User: What is the target?

Model: It is a bAvd-like domain-containing protein from the Patescibacteria group, possibly just one domain of it.

Target sequence: MLTGKENHTHTLPKFDIPILQKLYEFYGLLYQYLKIFPKKDRYSLGQKLESISLDIIESTFEIPRKKGQDKISLLQEASGKLDLLKFLIRLAKDTQALDNKKYVTLEEALQEIGRMLGGWLRATQEKQLPS

User: Where does the binder sit? It is a 77-residue minibinder.

Starting sequence: SRSREKAERAARLLLKLKKRQAKAQGEPFSEEKYAEYAENLDPALRHYFKTGDLDPIIDEMAMQGLGRYYRALKELL

The predicted pose of the binder on its target:
């Protein structure tokens, strides 16, 4: 009997959407780094980092379905979560759950995601302005 | 038509920016990705010219990492 499903399970959808691709890549790095978090931090700070990251991913699927102020509010909420995430990975570095190299890697990814979310929020807000 | 002409100009700008983005990131820009992007963009542009709603265009641009170019696009519309 052949386990051919293993040979073509790699038909997973490509993430051709850059913001989703960057979030996917960020989460993958975070997942790897959390494996080496001290156990005392894993189910507190580590779990929080995962939860916030998944919330932001969820938001990218929800925002296109919102209109007007609800859409702007959700964008602002996602941006606030991203800012919290940036703060918490710095905290993880300062408490030595992450070394500086891993911290920089995660921070650079979050900055790129932040530029995309920021552009989304600004464009959505500018649409509201009279022209 | 005037709406069709504007839609074509907007689509060309967005695809040019997408190609430039891919080149700057060292990522290949395949004909398949080009066609996929154009397929997603076309309904958003038609929706705008039918209803005046920019949200699908903005969402598509933002998800492609091009949200910062919104003002340049709006000037063509």
């Amino acid at each position: 009997m052949l386990t051919g499903k293993e040979n073509h399970t790699h038909t997973l959808p490509k993430f051709d959407i850059p913001i989703l691709q960057k979030l996917y890549e960020f989460y993958g790095l975070l997942y790897q780094y959390l494996k080496i978090f001290p156990k005392k931090d894993r189910y507190s700070l580590g779990q929080k980092l995962e939860s916030i990251s998944l919330d932001i991913i969820e938001s990218t699927f929800e925002i296109p379905r919102k209109k007007g102020q609800d859409k702007i509010s959700l964008l602002q909420e996602a941006s606030g979560k991203l800012d919290l995430l940036k703060f918490l990975i710095r905290l993880a570095k300062d408490t030595q759950a992450l070394d500086n190299k891993k911290y920089v890697t995660l921070e650079e990814a979050l900055q790129e995601i932040g530029r995309m979310l920021g552009g989304w929020l600004r464009a959505t807000q500018e649409k509201q302005l009279p022209s | 038509s005037r709406s069709r002409e504007k839609a074509e100009r907007a689509a060309r700008l967005l695809l040019k920016l997408k190609k430039r983005q891919a080149k700057a990131q060292g990522e290949p820009f395949s004909e398949e990705k080009y066609a996929e992007y154009a397929e997603n963009l076309d309904p958003a542009l038609r929706h705008y010219f039918k209803t005046g709603d920019l949200d699908p265009i903005i969402d598509e641009m933002a998800m492609q990492g091009l949200g910062r170019y919104y003002r340049a696009l709006k000037e063509l519309l």

Model: Mainly through its third helix, it covers target Ile17, Ile19 and Trp120, with Lys67, Lys71 and Lys127 nearby. All structures and binding outcomes here are computational predictions, not assay results. Each variant is compared with the template, the best design so far.

User: Does the binder's Gln21→Met variant outperform the starting design?

Model: Gln21, in helix 1, has no steady target contact. The variant is predicted to underperform. It has no reliable pose, and the contacts do not explain why.

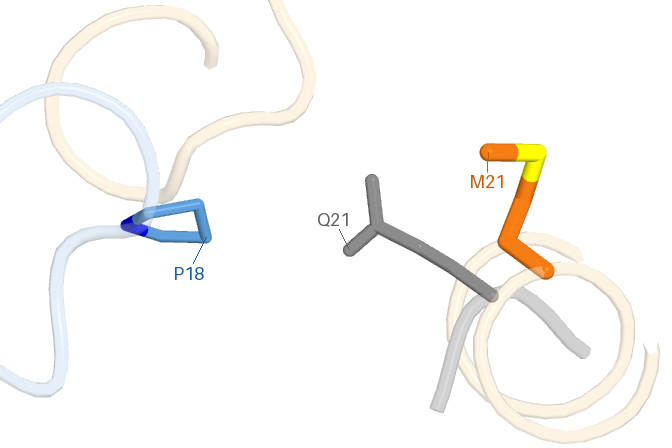
Gln21→Met overlaid on the template's pose near target Pro18, with the old side chain gray, the new one orange and target residues blue. These views use one predicted model apiece and draw its polar contacts as dashes; the discussion ignores those that don't recur across predictions.

User: Is Gln25→Lys/Arg71→Glu bad news for binding?

Model: Neither Gln25 in helix 1 nor Arg71 in helix 4 consistently touches the target. The prediction is bad news, with no dependable pose. Glu71 might repel target Glu126, but either substitution could be responsible.

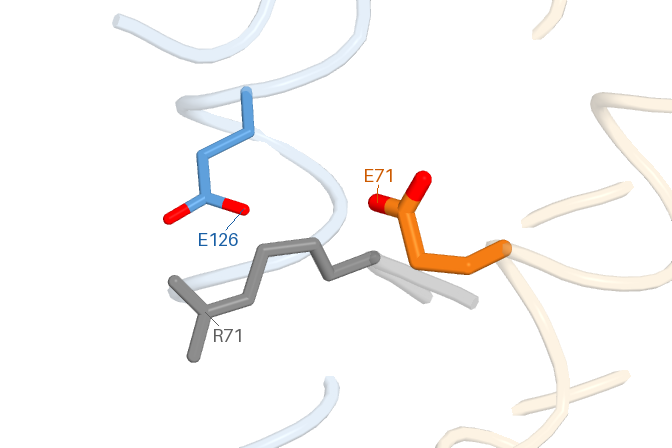
Arg71→Glu beside target Glu126.

User: How should Ile58→Val rank against the template?

Model: Ile58, in helix 3, rests against target Ala123, Thr124 and Lys127. The variant ranks below the template in predicted binding, and its placement is uncertain. Valine is one carbon shorter and probably fills this patch less well.

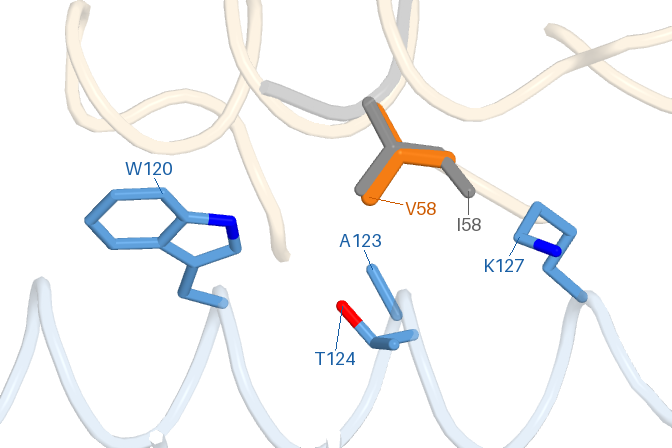
Ile58→Val with target Trp120, Ala123, Thr124 and Lys127.

User: Does Lys18→Arg/Glu60→Phe outperform the template?

Model: Lys18 in helix 1 grazes target Pro18, while Glu60 in helix 3 has no steady partner. Yes, the variant is predicted to outperform, and it becomes the template. The new residues touch the target no more than the old, but binder Gln64 now leans on Pro18. The benefit may be indirect and cannot be assigned to either substitution.

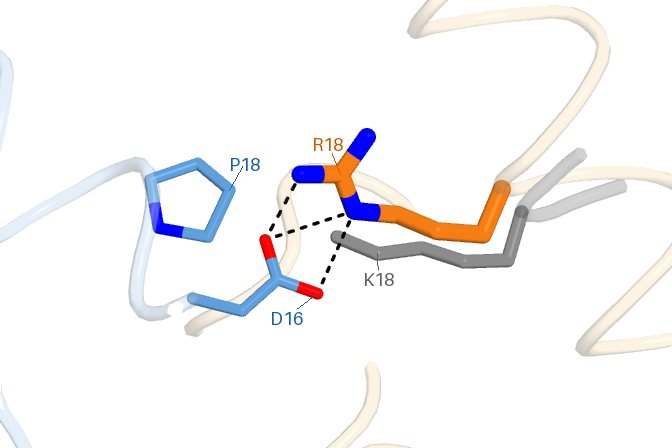
Lys18→Arg near target Asp16 and Pro18.

User: Is Asp53→Gln bad news?

Model: Asp53, in the loop before helix 3, forms a salt bridge with target Lys67. Yes, predicted binding is weaker. Neutral Gln53 only brushes Lys67, and binder Asp55 trades its bridge to that lysine for one to target Lys71. Losing both charge pairs with Lys67 is the likely cost.

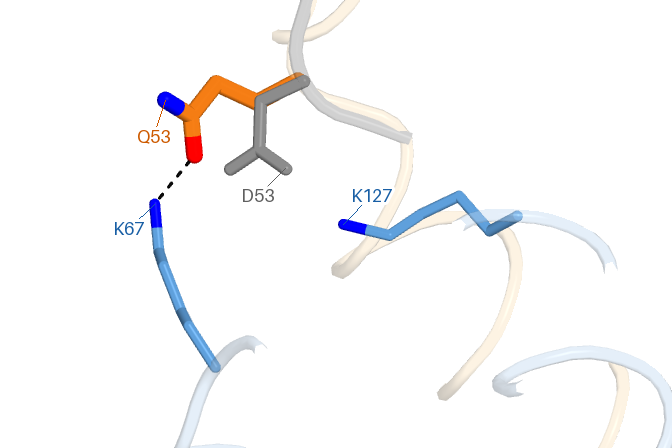
Asp53→Gln with target Lys67 and Lys127.

User: Where does Asn40→Glu/Ala62→Phe rank?

Model: Asn40 in helix 2 has no lasting contact, and Ala62 in helix 3 lies against target Trp120. The prediction puts the variant far below the template, without a credible pose. Phenylalanine may be too bulky beside Trp120, though Glu40 could contribute.

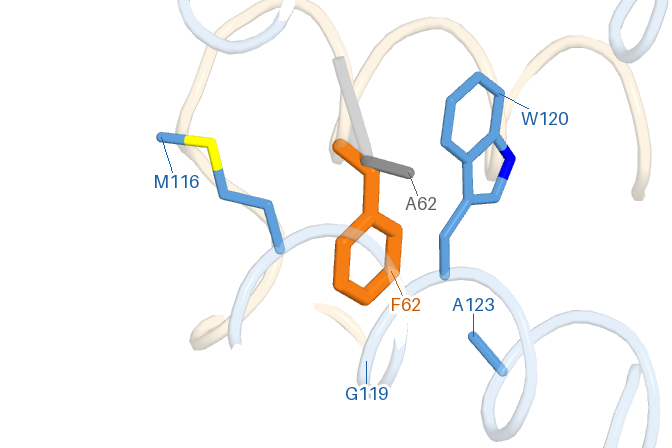
Ala62→Phe with target Met116, Gly119, Trp120 and Ala123.

User: Does Ile58→Thr outperform the template?

Model: In this template, Ile58 touches target Ala123 and Lys127. No, the variant is predicted to underperform badly, and no convincing pose emerges. Threonine is valine-sized but polar, so the two results suggest this position needs both bulk and hydrophobicity.

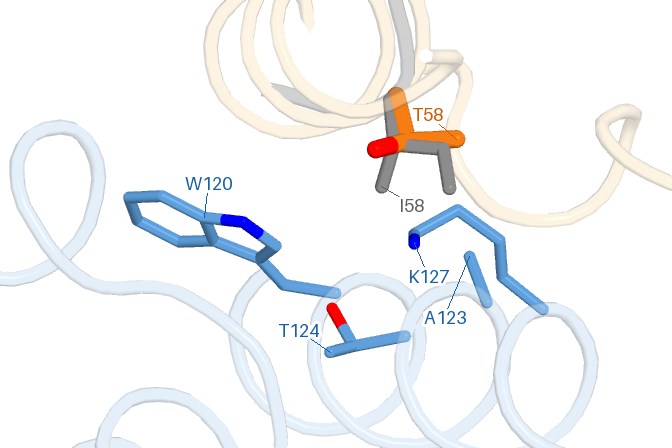
Ile58→Thr with target Trp120, Ala123, Thr124 and Lys127.

User: Is Glu36→Tyr/Ala62→Ser bad news?

Model: Glu36 in helix 2 skims target Lys5, and Ala62 meets target Trp120. No, the prediction is good news, and this becomes the template. Tyr36 packs against target Asp16 and Ile17, while Ser62 stays on Trp120. Binder Lys33 gains contact with Asp16, and Gln64 leaves Pro18. Replacing an acid near Asp16 with a ring plausibly helps, but serine's share is unknown.

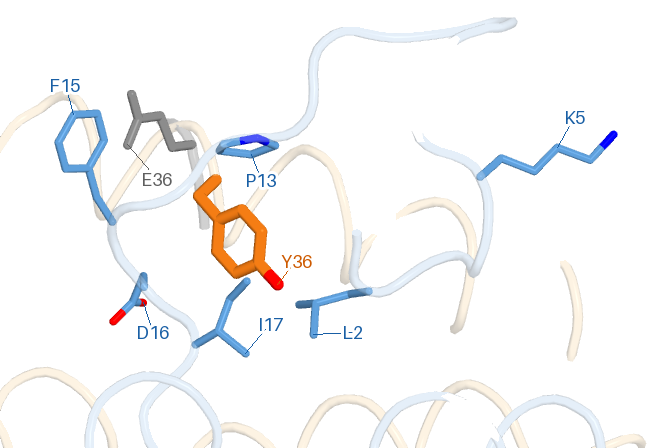
Glu36→Tyr near target Lys5, Phe15, Asp16 and Ile17.

User: How does Tyr36→Val/Tyr70→Val rank?

Model: Tyr36 covers target Asp16 and Ile17, and Tyr70 in helix 4 spans target Ala123, Glu126 and Lys127. The variant falls far below the template in predicted binding. Val36 has no steady contact, Val70 retains only Ala123, and binder Gln25 loses a hydrogen bond to target Glu112. Valine is probably too short at one or both positions.

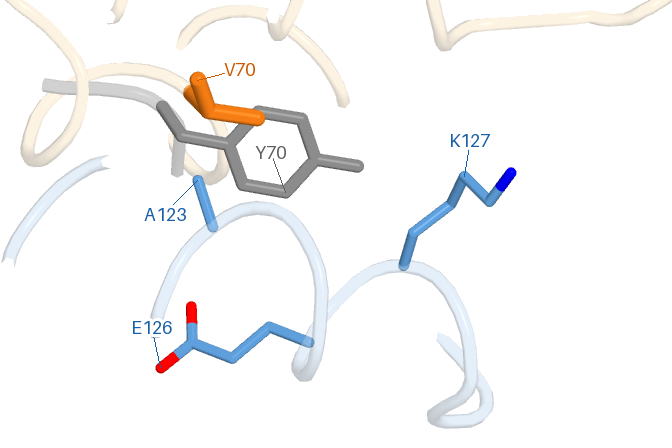
Tyr70→Val with target Ala123, Glu126 and Lys127.

User: Does Tyr37→Phe outperform the template?

Model: Tyr37, in helix 2, has no consistent target partner. Yes, the variant is predicted to outperform, and it is carried forward. The pose shifts: Phe37 and binder Ala11 meet target Leu2, binder Ala7 meets target Met1, and binder Lys33 forms a salt bridge with Asp16. Removing the hydroxyl likely makes a better surface for the target's hydrophobic N-terminus.

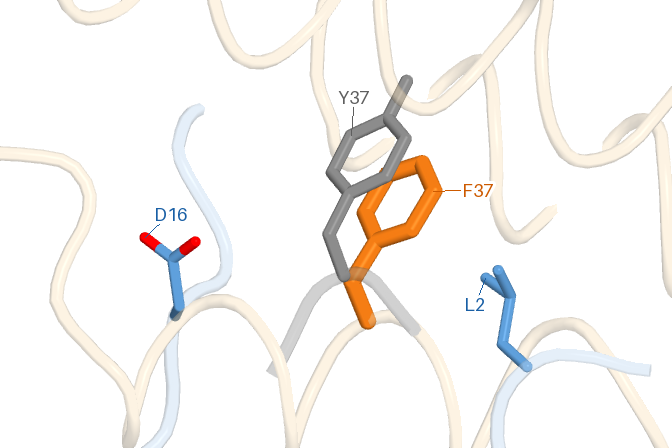
Tyr37→Phe with target Leu2 and Asp16.

User: Is Tyr36→Phe bad news?

Model: Tyr36 now lies along target Phe15, Asp16 and Ile17. The prediction is neither good nor bad, so the template stays. Phe36 keeps Asp16 and Ile17, although binder Ala7, Ala11 and Tyr34 lose contacts with the target's N-terminus. The ring seems to matter more than its hydroxyl, and those lost contacts appear dispensable here.

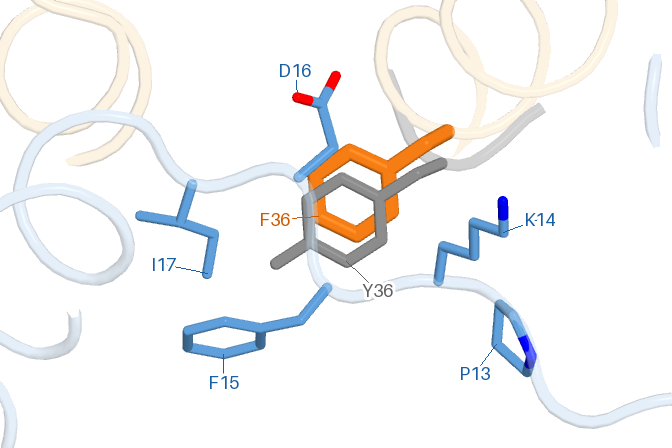
Tyr36→Phe beside target Phe15, Asp16 and Ile17.

User: Where does Asp42→Ile/Met63→Asp rank?

Model: Asp42 in helix 2 touches target Met1 and hydrogen-bonds to Leu2 and Thr3. Met63 in helix 3 nestles among target Ile17, Ile19, Leu20 and Trp120, with a backbone hydrogen bond to Ile19. Predicted binding is far below the template's, with no trustworthy pose. Isoleucine's side chain cannot hydrogen-bond, and aspartate brings charge into a hydrophobic pocket, so either could be the cause.

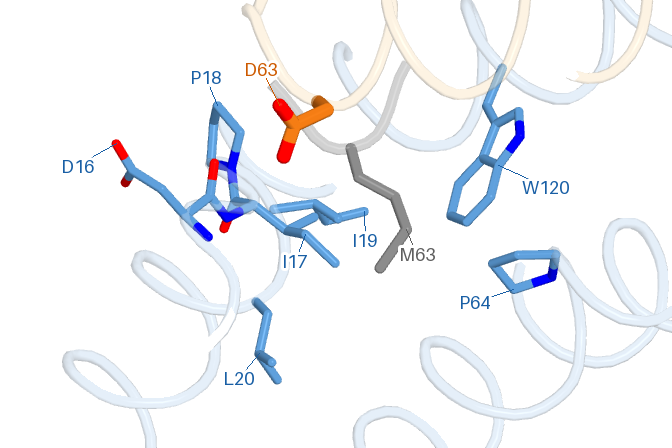
Met63→Asp with target Ile17, Ile19, Leu20 and Trp120.

User: Does Lys33→Gln/Gln64→Pro outperform the template?

Model: Both residues hold target Asp16, Lys33 in helix 2 by a salt bridge and Gln64 in helix 3 by a hydrogen bond to its backbone. No, the variant is predicted to do much worse, and its pose is unresolved. Both links are presumably lost, and proline may also distort the helix.

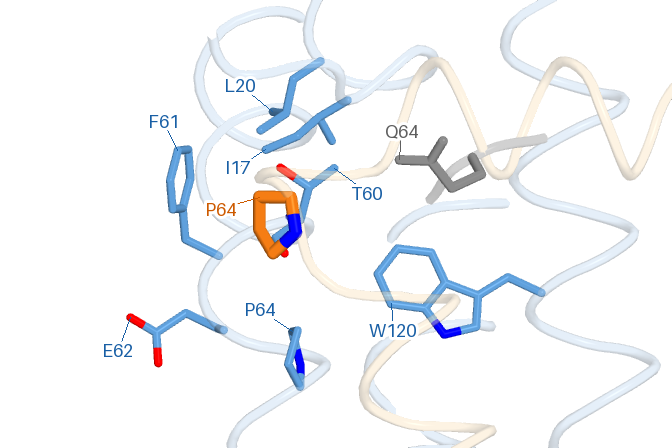
Gln64→Pro overlaid on the template's pose, near target Ile17, Leu20, Pro64 and Trp120.

User: Is Glu32→Asp/Tyr70→Met bad news?

Model: Glu32 in helix 2 lightly touches target Thr11 and Lys14, while Tyr70 covers target Ala123, Glu126 and Lys127. Yes, the prediction is very bad news. Asp32 only grazes Lys14, and Met70, like valine earlier, keeps just Ala123. This suggests the broad ring matters, though neither Tyr70 substitution appears alone.

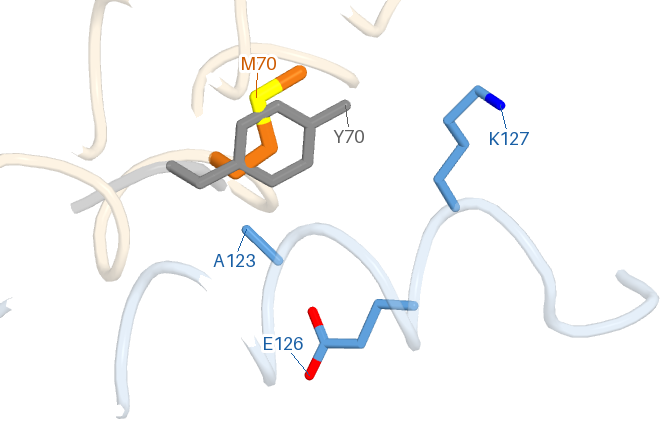
Tyr70→Met with target Ala123, Glu126 and Lys127.

User: How does Tyr36→Trp/Gln64→Tyr rank?

Model: Tyr36 lines target residues 15 to 17, and Gln64 bonds to the backbone of target Asp16. The variant ranks far below the template in predicted binding. Trp36 touches target Leu12 and Ile17, and Tyr64 touches Ile17 and Pro18, so neither holds Asp16. Binder Ala7, Ala11 and Gln25 also lose contacts. The larger rings may fit this loop poorly.

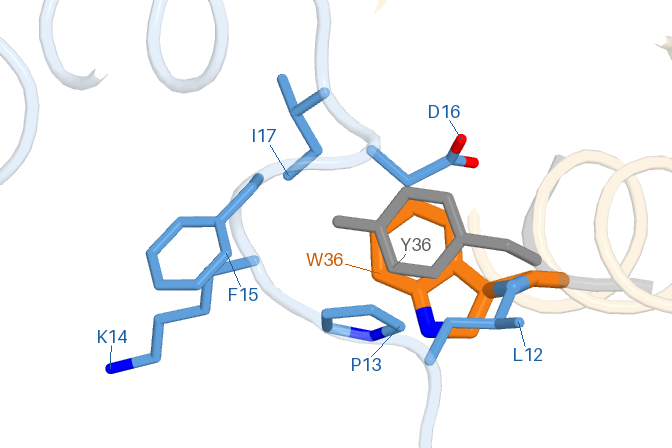
Tyr36→Trp with target Leu12, Phe15, Asp16 and Ile17.

User: Does Asp53→Glu/Leu54→Lys outperform the template?

Model: Asp53 pairs with target Lys67, and Leu54 in helix 3 rests on target Lys127. No, it is predicted to underperform, despite a new salt bridge from binder Lys74 to target Glu126. Glu53 scarcely touches Lys67, hinting that length matters as well as charge. Lys54 still contacts Lys127 but may suffer from the like charge.

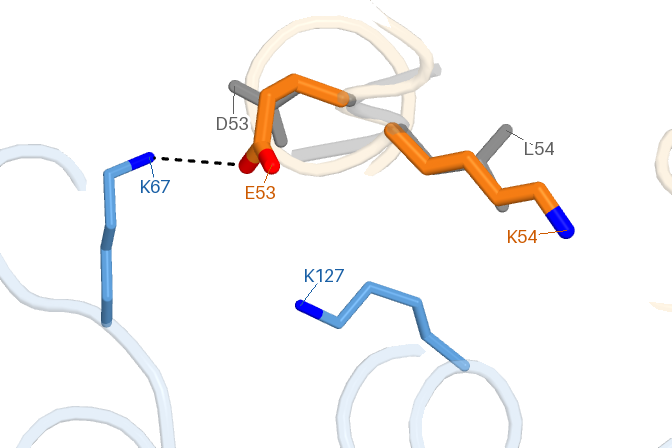
Asp53→Glu/Leu54→Lys with target Lys67 and Lys127.

User: Is Phe37→Trp/Asp53→Val bad news?

Model: Phe37 sits on target Leu2, and Asp53 bridges to target Lys67. Yes, predicted binding is much weaker. Trp37 leaves Leu2 to hydrogen-bond with target Asp16, while Val53 has no steady partner. Binder Lys33 loses its salt bridge, and Ala7 and Ala11 lose the target's N-terminus. Disruption at both sites probably outweighs the new bond.

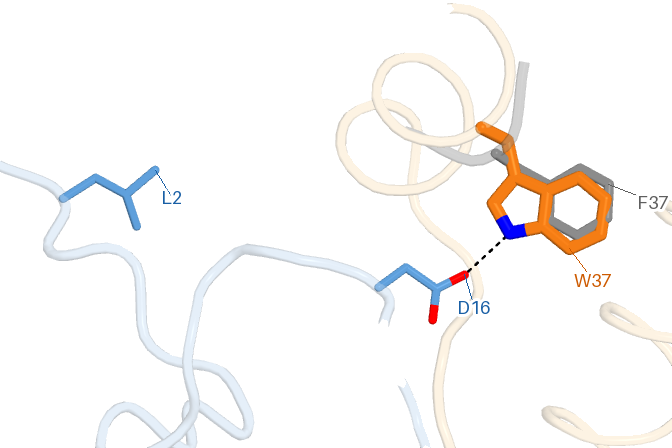
Phe37→Trp with target Leu2 and Asp16.

User: Which design is best overall?

Model: The one carrying Lys18→Arg/Glu36→Tyr/Tyr37→Phe/Glu60→Phe/Ala62→Ser. It is predicted to bind far better than the starting design, with a confidently modelled interface.

Final sequence: SRSREKAERAARLLLKLRKRQAKAQGEPFSEEKYAYFAENLDPALRHYFKTGDLDPIIDFMSMQGLGRYYRALKELL

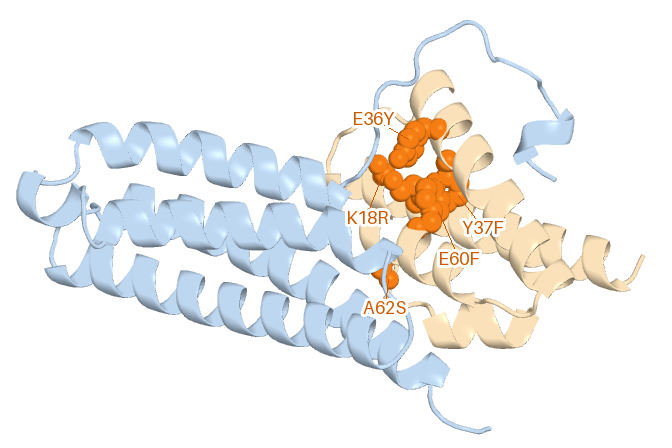
The final complex, with the target pale blue, the binder pale orange and side chains that differ from the start as orange spheres.

User: What does this target want from a binder?

Model: The predictions favor a hydrophobic center, with binder Ile58 against target Ala123 and Lys127, Met63 among Ile17, Ile19, Leu20 and Trp120, and a small residue at binder position 62. Binder Asp53, Asp55 and Asp59 answer the target's lysines, and Tyr70 covers its C-terminal helix.

Along the target's N-terminal stretch, they favor binder Phe37 on Leu2, tyrosine or phenylalanine at 36, Asp42 bonding to Leu2 and Thr3, and Lys33 and Gln64 holding Asp16.

The clearest things to avoid are a smaller or polar residue at binder position 58, loss of the aspartate at 53, and methionine at 21. Evidence from paired substitutions is less certain, but it argues against bulk at 62, charge at 63, proline at 64, tryptophan at 36 or 37, and removing the ring at 70.